The target is a PD-(D/E)XK nuclease domain-containing protein from Erysipelotrichales.

Target sequence: QRVKRNTFINELINGNTIDAIDYLSDVLENSISYYDNYESFYHGFMIGFLKADGYEVKSNRESGKGRFDIALIPDKLTGAVIILECKHSQSIQQLVRDSNMAANQIEDKKYIRDFEECGYQKILGYGISFFKKQCYITKV

Starting minibinder sequence: DASDEAIRKYFRRRVVRLAKKFQRKIEARRGDTSPKIQEARVLYERLRTLMQKPDPDLDEAFDLVIQIKVLLN

This is the structural model for those sequences.
């Protein structure tokens, strides 16, 4: 089962946000290179981390804005599209606020509507914030 | 909506979990006299002392975590 092969994606689909946060933070901490607080590190890391059987990964990055988005598009229309809006924070204390702000920015229904028009029936949104190899995740 | 207290509690818990992993790795190397391991022991003791404070600076704590992790690898 393809969801079984990527624990992070499975935790998101099941609504286990705290478990997803723990998992992603553990993976970030185990990465070999230390590039404190660079948005480009997190963008590149997330693209590689999210490559999984049964999903196409598409992303957009706003250069100089400290933001990027990622869409995980399942092979089958019965699978869940996962939309991630990502922000770089400035402190550990800002992680929750910034993840909430990122989740609220998914309110632009353009992504949701576009995927619905393609026939996808389940579209999940998450705001993610990063700082010093820690993260926080808020479900839309 | 997570409060500042809940946020601090969550991240404090993560630091404690990481410190326990470092403690085990340091104990596994108790006979190792290399400069890297000796420095890791010093930084680990600083982390342990920091986390005994009632409201430790979590940015400082995670800076120490990253440094210790590099030295133990």
């Amino acid at each position: 089962q393809r969801v079984k092969r990527n624990t992070f994606i499975n935790e998101l689909i099941n609504g286990n946000t705290i478990d997803a946060i723990d998992y992603l933070s553990d993976v970030l901490e185990n990465s070999i290179s230390y590039y404190d607080n660079y948005e480009s590190f997190y963008h590149g890391f997330m693209i590689g981390f999210l490559k999984a059987d049964g999903y196409e990964v598409k992303s957009n990055r706003e250069s100089g804005k400290g933001r990027f988005d990622i869409a995980l598009i399942p092979d089958k229309l019965t699978g869940a599209v996962i939309i991630l809006e990502c922000k770089h924070s400035q402190s550990i204390q800002q992680l929750v606020r910034d993840s909430n702000m990122a989740a609220n920015q998914i309110e632009d229904k353009k992504y949701i509507r576009d995927f619905e028009e393609c026939g996808y029936q389940k579209i999940l949104g998450y705001g993610i914030s990063f700082f010093k190899k820690q993260c926080y995740i808020t479900k839309v | 909506d997570a409060s500042d207290e809940a946020i601090r509690k969550y991240f404090r818990r993560r630091v404690v979990r990481l410190a326990k992993k470092f403690q085990r790795k340091i104990e596994a190397r108790r006979g190792d006299t290399s400069p890297k391991i000796q420095e890791a022991r010093v930084l680990y003791e600083r982390l342990r002392t920091l986390m005994q404070k009632p409201d430790p600076d979590l940015d400082e704590a995670f800076d120490l975590v990253i440094q210790i992790k590099v030295l133990l690898n």

All structures and binding effects described here are model predictions, and experiments might show something different.

## Design 1: Phe11 and Arg17

The first design makes the substitutions Phe11→Tyr and Arg17→Lys in the binder's first helix. The starting binder has no reliable modelled placement, so neither original residue has contacts to describe. With these substitutions, predicted affinity increases greatly, and the design becomes the current lead.

Tyr11 packs against target Ile92, Leu95 and Gln134 and hydrogen-bonds to the backbone of Cys135, while Lys17 makes no lasting contact. Tyrosine is the likelier contributor, since its hydroxyl can anchor a ring lying on a nonpolar patch, although the two changes are not separated.

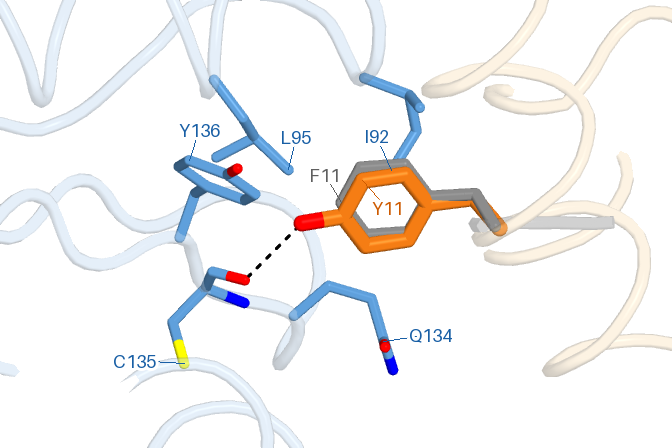
Phe11→Tyr beside target Ile92, Leu95, Gln134, Cys135 and Tyr136, with the old side chain gray, the new one orange and target residues blue. Throughout, dashed lines are the polar contacts of just the one model drawn; some don't hold up in repeat predictions, and the text doesn't count them.

## Design 2: Tyr11, Arg14 and Asp63

This design combines Tyr11→His, Arg14→Met and Asp63→Ile. In the lead, Tyr11 makes the contacts just described, Arg14 forms salt bridges with target Asp22, Asp26 and Glu29 and a hydrogen bond to Gln134, and Asp63 pairs with target Lys132. Predicted binding after these substitutions is much weaker.

No dependable pose remains. Methionine and isoleucine cannot form salt bridges, and histidine is shorter and more polar than tyrosine, so any of the three could be responsible.

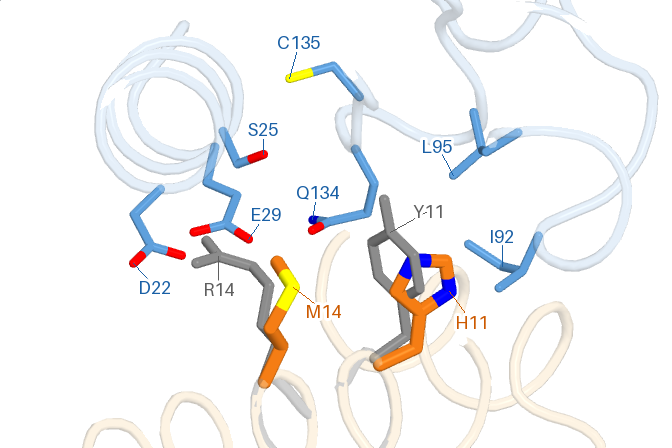
Arg14→Met and Tyr11→His, overlaid on the lead's pose, with target Asp22, Glu29, Ile92, Leu95 and Gln134 among the residues drawn.

## Design 3: Tyr10 and Leu18

Tyr10→Asp and Leu18→Ala both alter the first helix, where Tyr10 rests on target Ile21 and hydrogen-bonds to Asp22, and Leu18 lies against target Glu29. Modelled binding of the target deteriorates sharply.

The binder loses its defined position. Both substitutions remove packing surface, and Asp10 would probably also be repelled by the target's acidic helix.

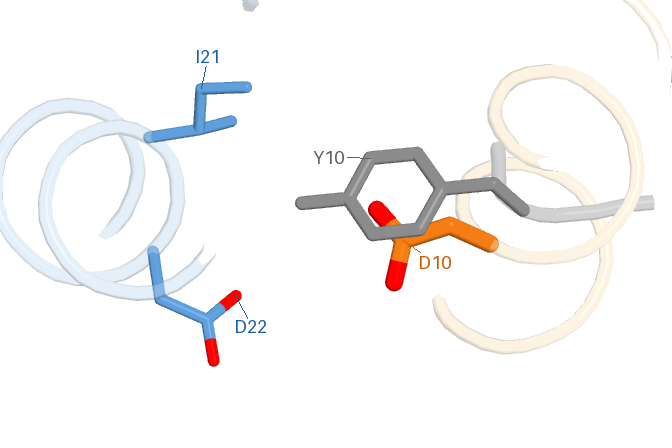
Tyr10→Asp near target Ile21 and Asp22.

## Design 4: Tyr10 and Arg14

Tyr10→Glu replaces the ring on target Ile21 and Asp22, while Arg14→Lys alters the residue bridging target Asp22, Asp26 and Glu29. In the event of both changes, affinity is expected to fall steeply.

The model cannot place this binder with confidence. Glutamate again brings negative charge toward target Asp22. Lysine keeps the positive charge but lacks arginine's broad guanidinium group, which can engage several partners at once.

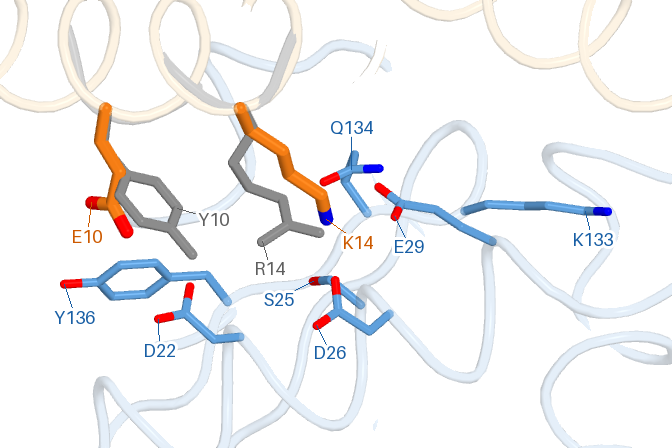
Arg14→Lys and Tyr10→Glu, overlaid on the lead's pose, with target residues including Asp22, Asp26, Glu29 and Gln134.

## Design 5: Arg14, Leu58 and Asp59

Here Arg14→Lys, facing the target's acidic cluster, accompanies Leu58→Tyr and Asp59→Asn in the third helix. Leu58 packs against target Ile92, and Asp59 contacts target Ser91 and Phe131 and hydrogen-bonds to the Ile92 backbone. Computed binding is far weaker.

No convincing complex forms. This second loss with Lys14 suggests that charge alone is insufficient there, but a bulky Tyr58 or an altered hydrogen bond at position 59 could also explain it.

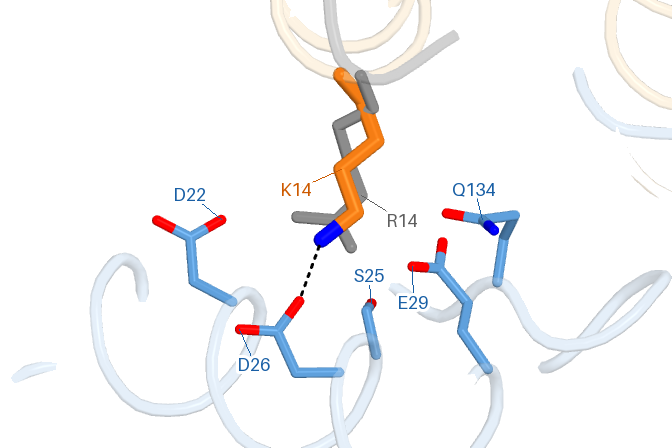
Arg14→Lys near target Asp22, Ser25, Asp26, Glu29 and Gln134.

## Design 6: Ala2 and Leu58

Ala2→Ser changes an N-terminal loop residue that only grazes target Tyr136, and Leu58→His changes the leucine on target Ile92. Predicted binding of the target deteriorates markedly.

The placement becomes uncertain. Because Ala2 contributes so little contact, the likelier cause is His58, a polar ring poorly suited to an aliphatic partner.

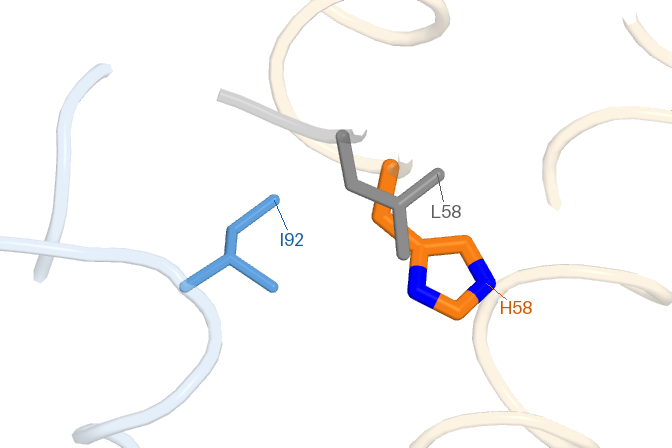
Leu58→His beside target Ile92.

## Design 7: Ala2 and Leu72

Ala2→Val enlarges the residue brushing target Tyr136, and Leu72→Ile alters a third-helix position with no persistent target contact. With this pair, affinity is predicted to increase, and the design becomes the current lead.

Val2 still only brushes Tyr136, and Ile72 stays clear of the target. The contacts do not explain the gain.

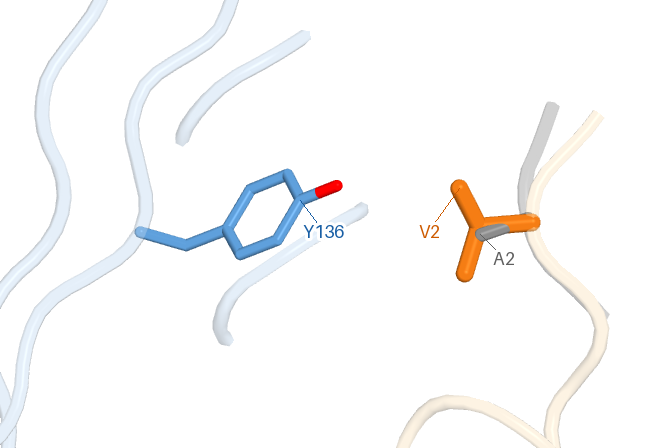
Ala2→Val near target Tyr136.

## Design 8: Ile7, Leu58 and Lys69

The substitutions are Ile7→Leu, Leu58→Phe and Lys69→Asn. Ile7 sits against target Val96, Leu58 against Ile92, and Lys69 lightly touches target Glu29 and Asn30. Modelled binding after these changes is much weaker.

The binder has no settled pose. Phenylalanine is hydrophobic, so if position 58 is responsible, shape matters there as well as polarity. The different branching of Leu7 might also disturb the fit.

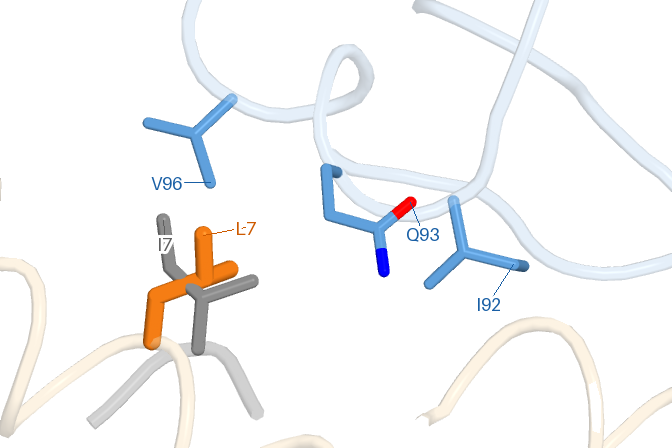
Ile7→Leu near target Ile92, Gln93 and Val96.

## Design 9: Leu58, Phe62 and Asn73

This design carries Leu58→Asn, Phe62→Ala and Asn73→His. Leu58 and Phe62 share target Ile92, Phe62 also reaches target Lys132 and Gln134, and the terminal Asn73 lies on target Ile32. Computed binding of the target deteriorates severely.

No reliable arrangement emerges. Asn58 and Ala62 would together strip much of the nonpolar cover from target Ile92, a plausible cause, while the effect of His73 is unknown.

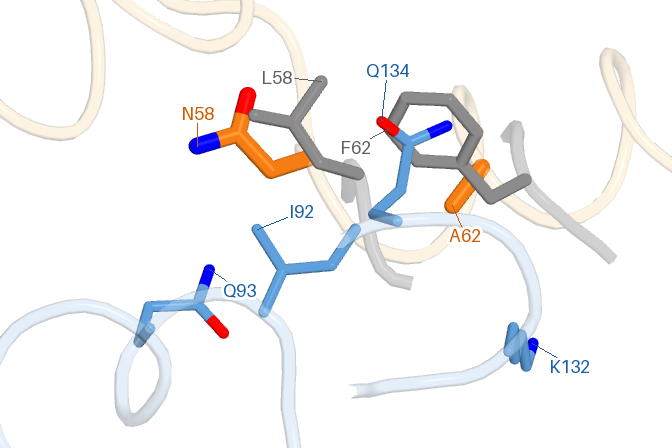
Phe62→Ala and Leu58→Asn near target Ile92, Gln93, Lys132 and Gln134.

## Design 10: Tyr11, Arg14 and Ile66

Tyr11→Phe removes the hydroxyl from the residue bonded to the target's Cys135 backbone, Arg14→Gln neutralizes the partner of its acidic cluster, and Ile66→Met replaces a side chain lying along target Lys132 and Lys133. In this event, affinity is expected to drop greatly.

The pose is again unresolved, as it is for the starting binder, which also has Phe11. This fits a role for the hydroxyl, though losing the Arg14 salt bridges could be enough on its own.

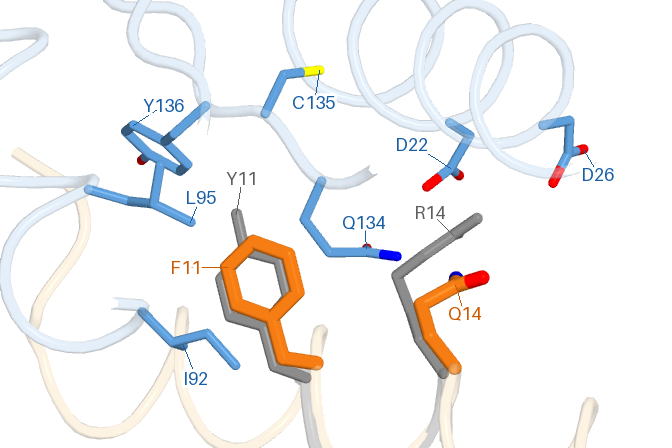
Tyr11→Phe and Arg14→Gln with target residues including Asp22, Asp26, Ile92, Gln134 and Cys135.

## Design 11: Ser3, Arg8 and Val65

Ser3→Thr, Arg8→Asn and Val65→Ala fall in the N-terminal loop, first helix and third helix, respectively. Only Arg8 touches the target, marginally, at Gln93. Predicted binding after these substitutions is stronger, and this design becomes the current lead.

None of the new residues holds a contact with the target, but binder Lys69 now packs against target Asn30. A small adjustment of the third helix may be involved, although no single substitution can be credited.

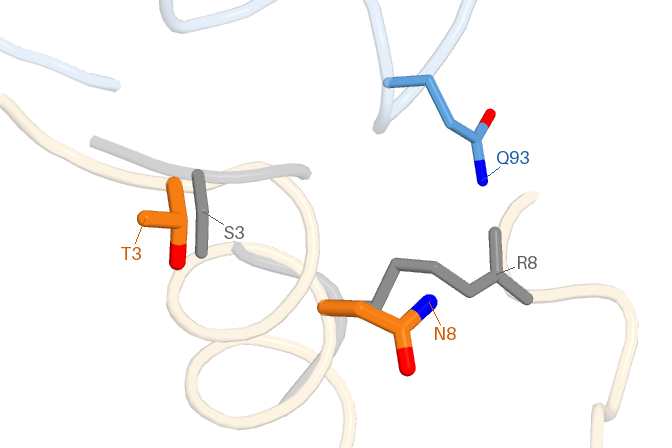
Arg8→Asn and Ser3→Thr, with target Gln93.

## Design 12: Ile7, Gln67 and Lys69

Ile7→Val shortens the residue on target Val96, Gln67→Arg changes one without a stable contact, and Lys69→Asn replaces the residue on target Asn30. Modelled binding of the target remains comparable, and the lead is unchanged.

Val7 keeps the Val96 contact, Arg67 skims target Tyr34, and Asn69 hydrogen-bonds to the backbone of target Ser31. Position 69 apparently can exchange one contact for another, which makes Asn69 an unlikely cause of the loss in design 8.

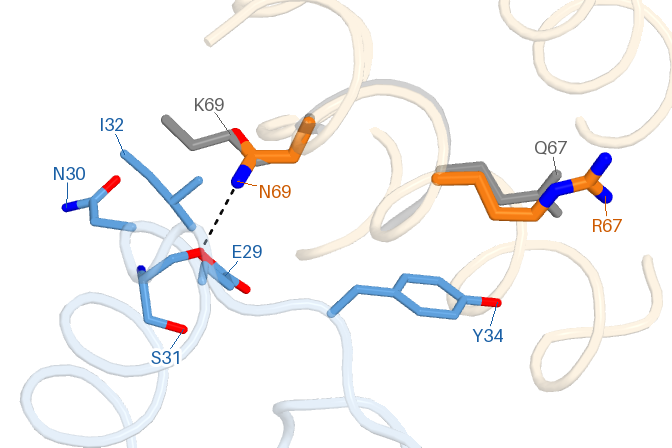
Lys69→Asn and Gln67→Arg near target Glu29, Asn30, Ser31, Ile32 and Tyr34.

## Design 13: Asp1 and Ile7

Asp1→Ser, at the noncontacting N-terminus, is paired with Ile7→Val, opposite target Val96. With these substitutions, predicted affinity stays about level, and neither is retained.

Ser1 remains free of the target, and Val7 again meets Val96. Valine shares isoleucine's β-branching and seems to preserve the useful packing.

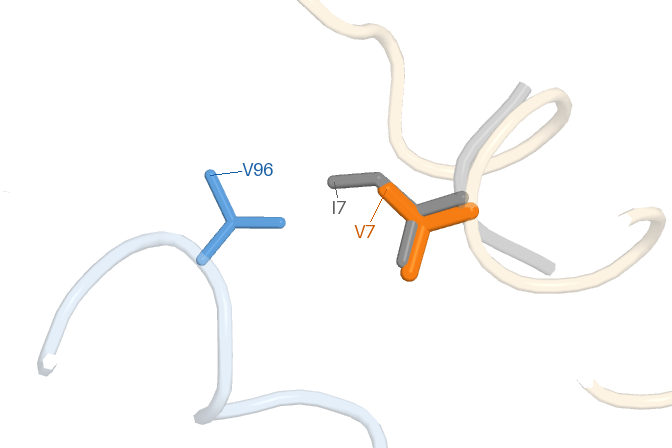
Ile7→Val beside target Val96.

## Design 14: Ala6 and Asp55

Ala6→Glu in the first helix and Asp55→Asn in the loop before the third affect residues with no regular target contact. Computed binding afterward is essentially the same, so the lead stands.

Neither replacement engages the target, which probably explains why the changes in charge are tolerated.

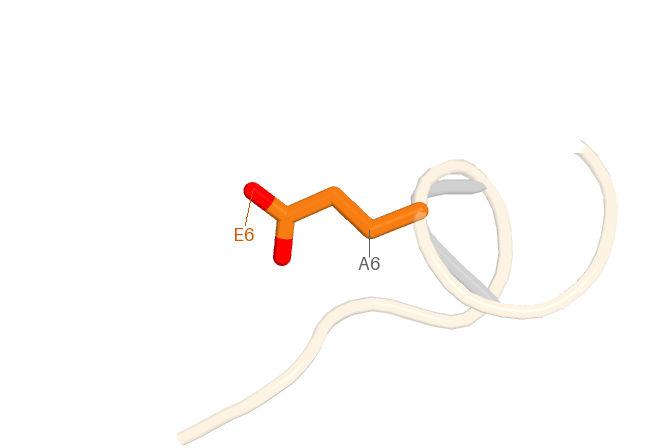
Ala6→Glu, with no target residue near enough to draw.

## Design 15: Asp4 and Glu5

Asp4→Glu and Glu5→Ala lie at the start of the first helix, where neither original residue holds on to the target. Predicted binding remains comparable, and the substitutions are not carried forward.

The new side chains also stay out of the interface, suggesting that these positions have some latitude.

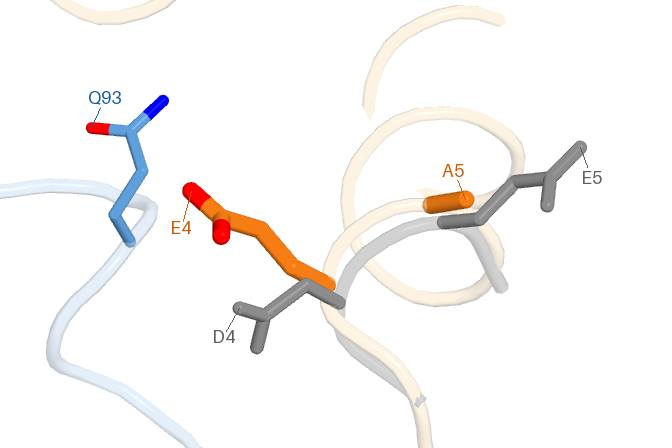
Asp4→Glu and Glu5→Ala, with target Gln93.

## Design 16: Arg14, Leu18 and Val70

Arg14→Gln and Leu18→Val change the residues facing target Asp22, Asp26 and Glu29, while Val70→Tyr enlarges a third-helix residue with no sustained contact. In the event of all three, affinity is expected to decrease sharply.

The model finds no trustworthy pose. Glutamine cannot replace the salt bridges, and valine may not reach target Glu29 as leucine does. An effect of Tyr70 cannot be excluded.

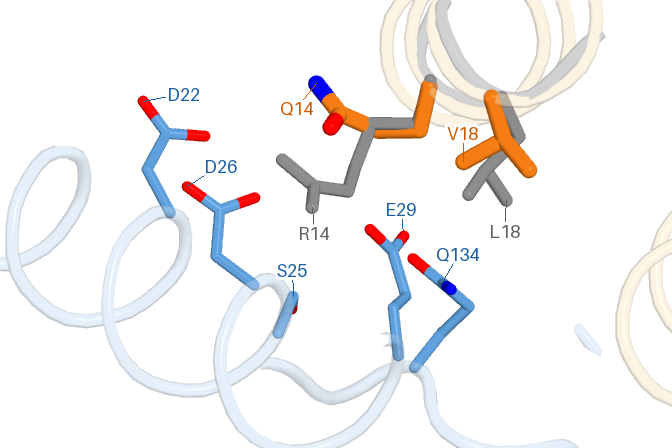
Arg14→Gln and Leu18→Val, overlaid on the lead's pose, near target Asp22, Ser25, Asp26, Glu29 and Gln134.

## What the target asks of a binder

Design 11 is the best overall, with a confidently modelled interface and far stronger predicted binding than the start. It carries Ala2→Val, Ser3→Thr, Arg8→Asn, Phe11→Tyr, Arg17→Lys, Val65→Ala and Leu72→Ile.

Final sequence: DVTDEAINKYYRRRVVKLAKKFQRKIEARRGDTSPKIQEARVLYERLRTLMQKPDPDLDEAFDLAIQIKVLIN

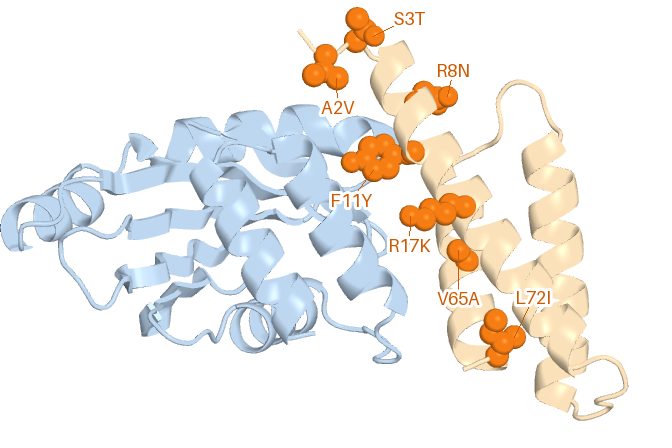
The final complex, with the target pale blue, the binder pale orange and side chains that differ from the start shown as orange spheres.

On the binder's first helix, the predictions favor Tyr11, which combines packing on target Ile92 and Leu95 with a hydrogen bond to the Cys135 backbone. They also favor Arg14 against the target's Asp22, Asp26 and Glu29, flanked by Tyr10 on target Ile21 and Asp22 and Leu18 on target Glu29. Either isoleucine or valine at position 7 suits target Val96.

On the third helix, they favor nonpolar Leu58 and Phe62 around target Ile92, Asp59 at that residue's backbone, and Asp63 opposite target Lys132. Ile66 packs against target Tyr34, Lys132 and Lys133. At the edge, position 69 accepts lysine or asparagine, and Asn73 rests on target Ile32.

The predictions disfavor designs that put an acid at position 10, replace Tyr11 or Arg14 even conservatively, shorten Leu18, or exchange Leu58 for an aromatic or polar residue. Because these substitutions always come with others, their individual costs remain inferences. The modelled complex is more tolerant at positions with little or no target contact, where changes appear the safer way to refine it.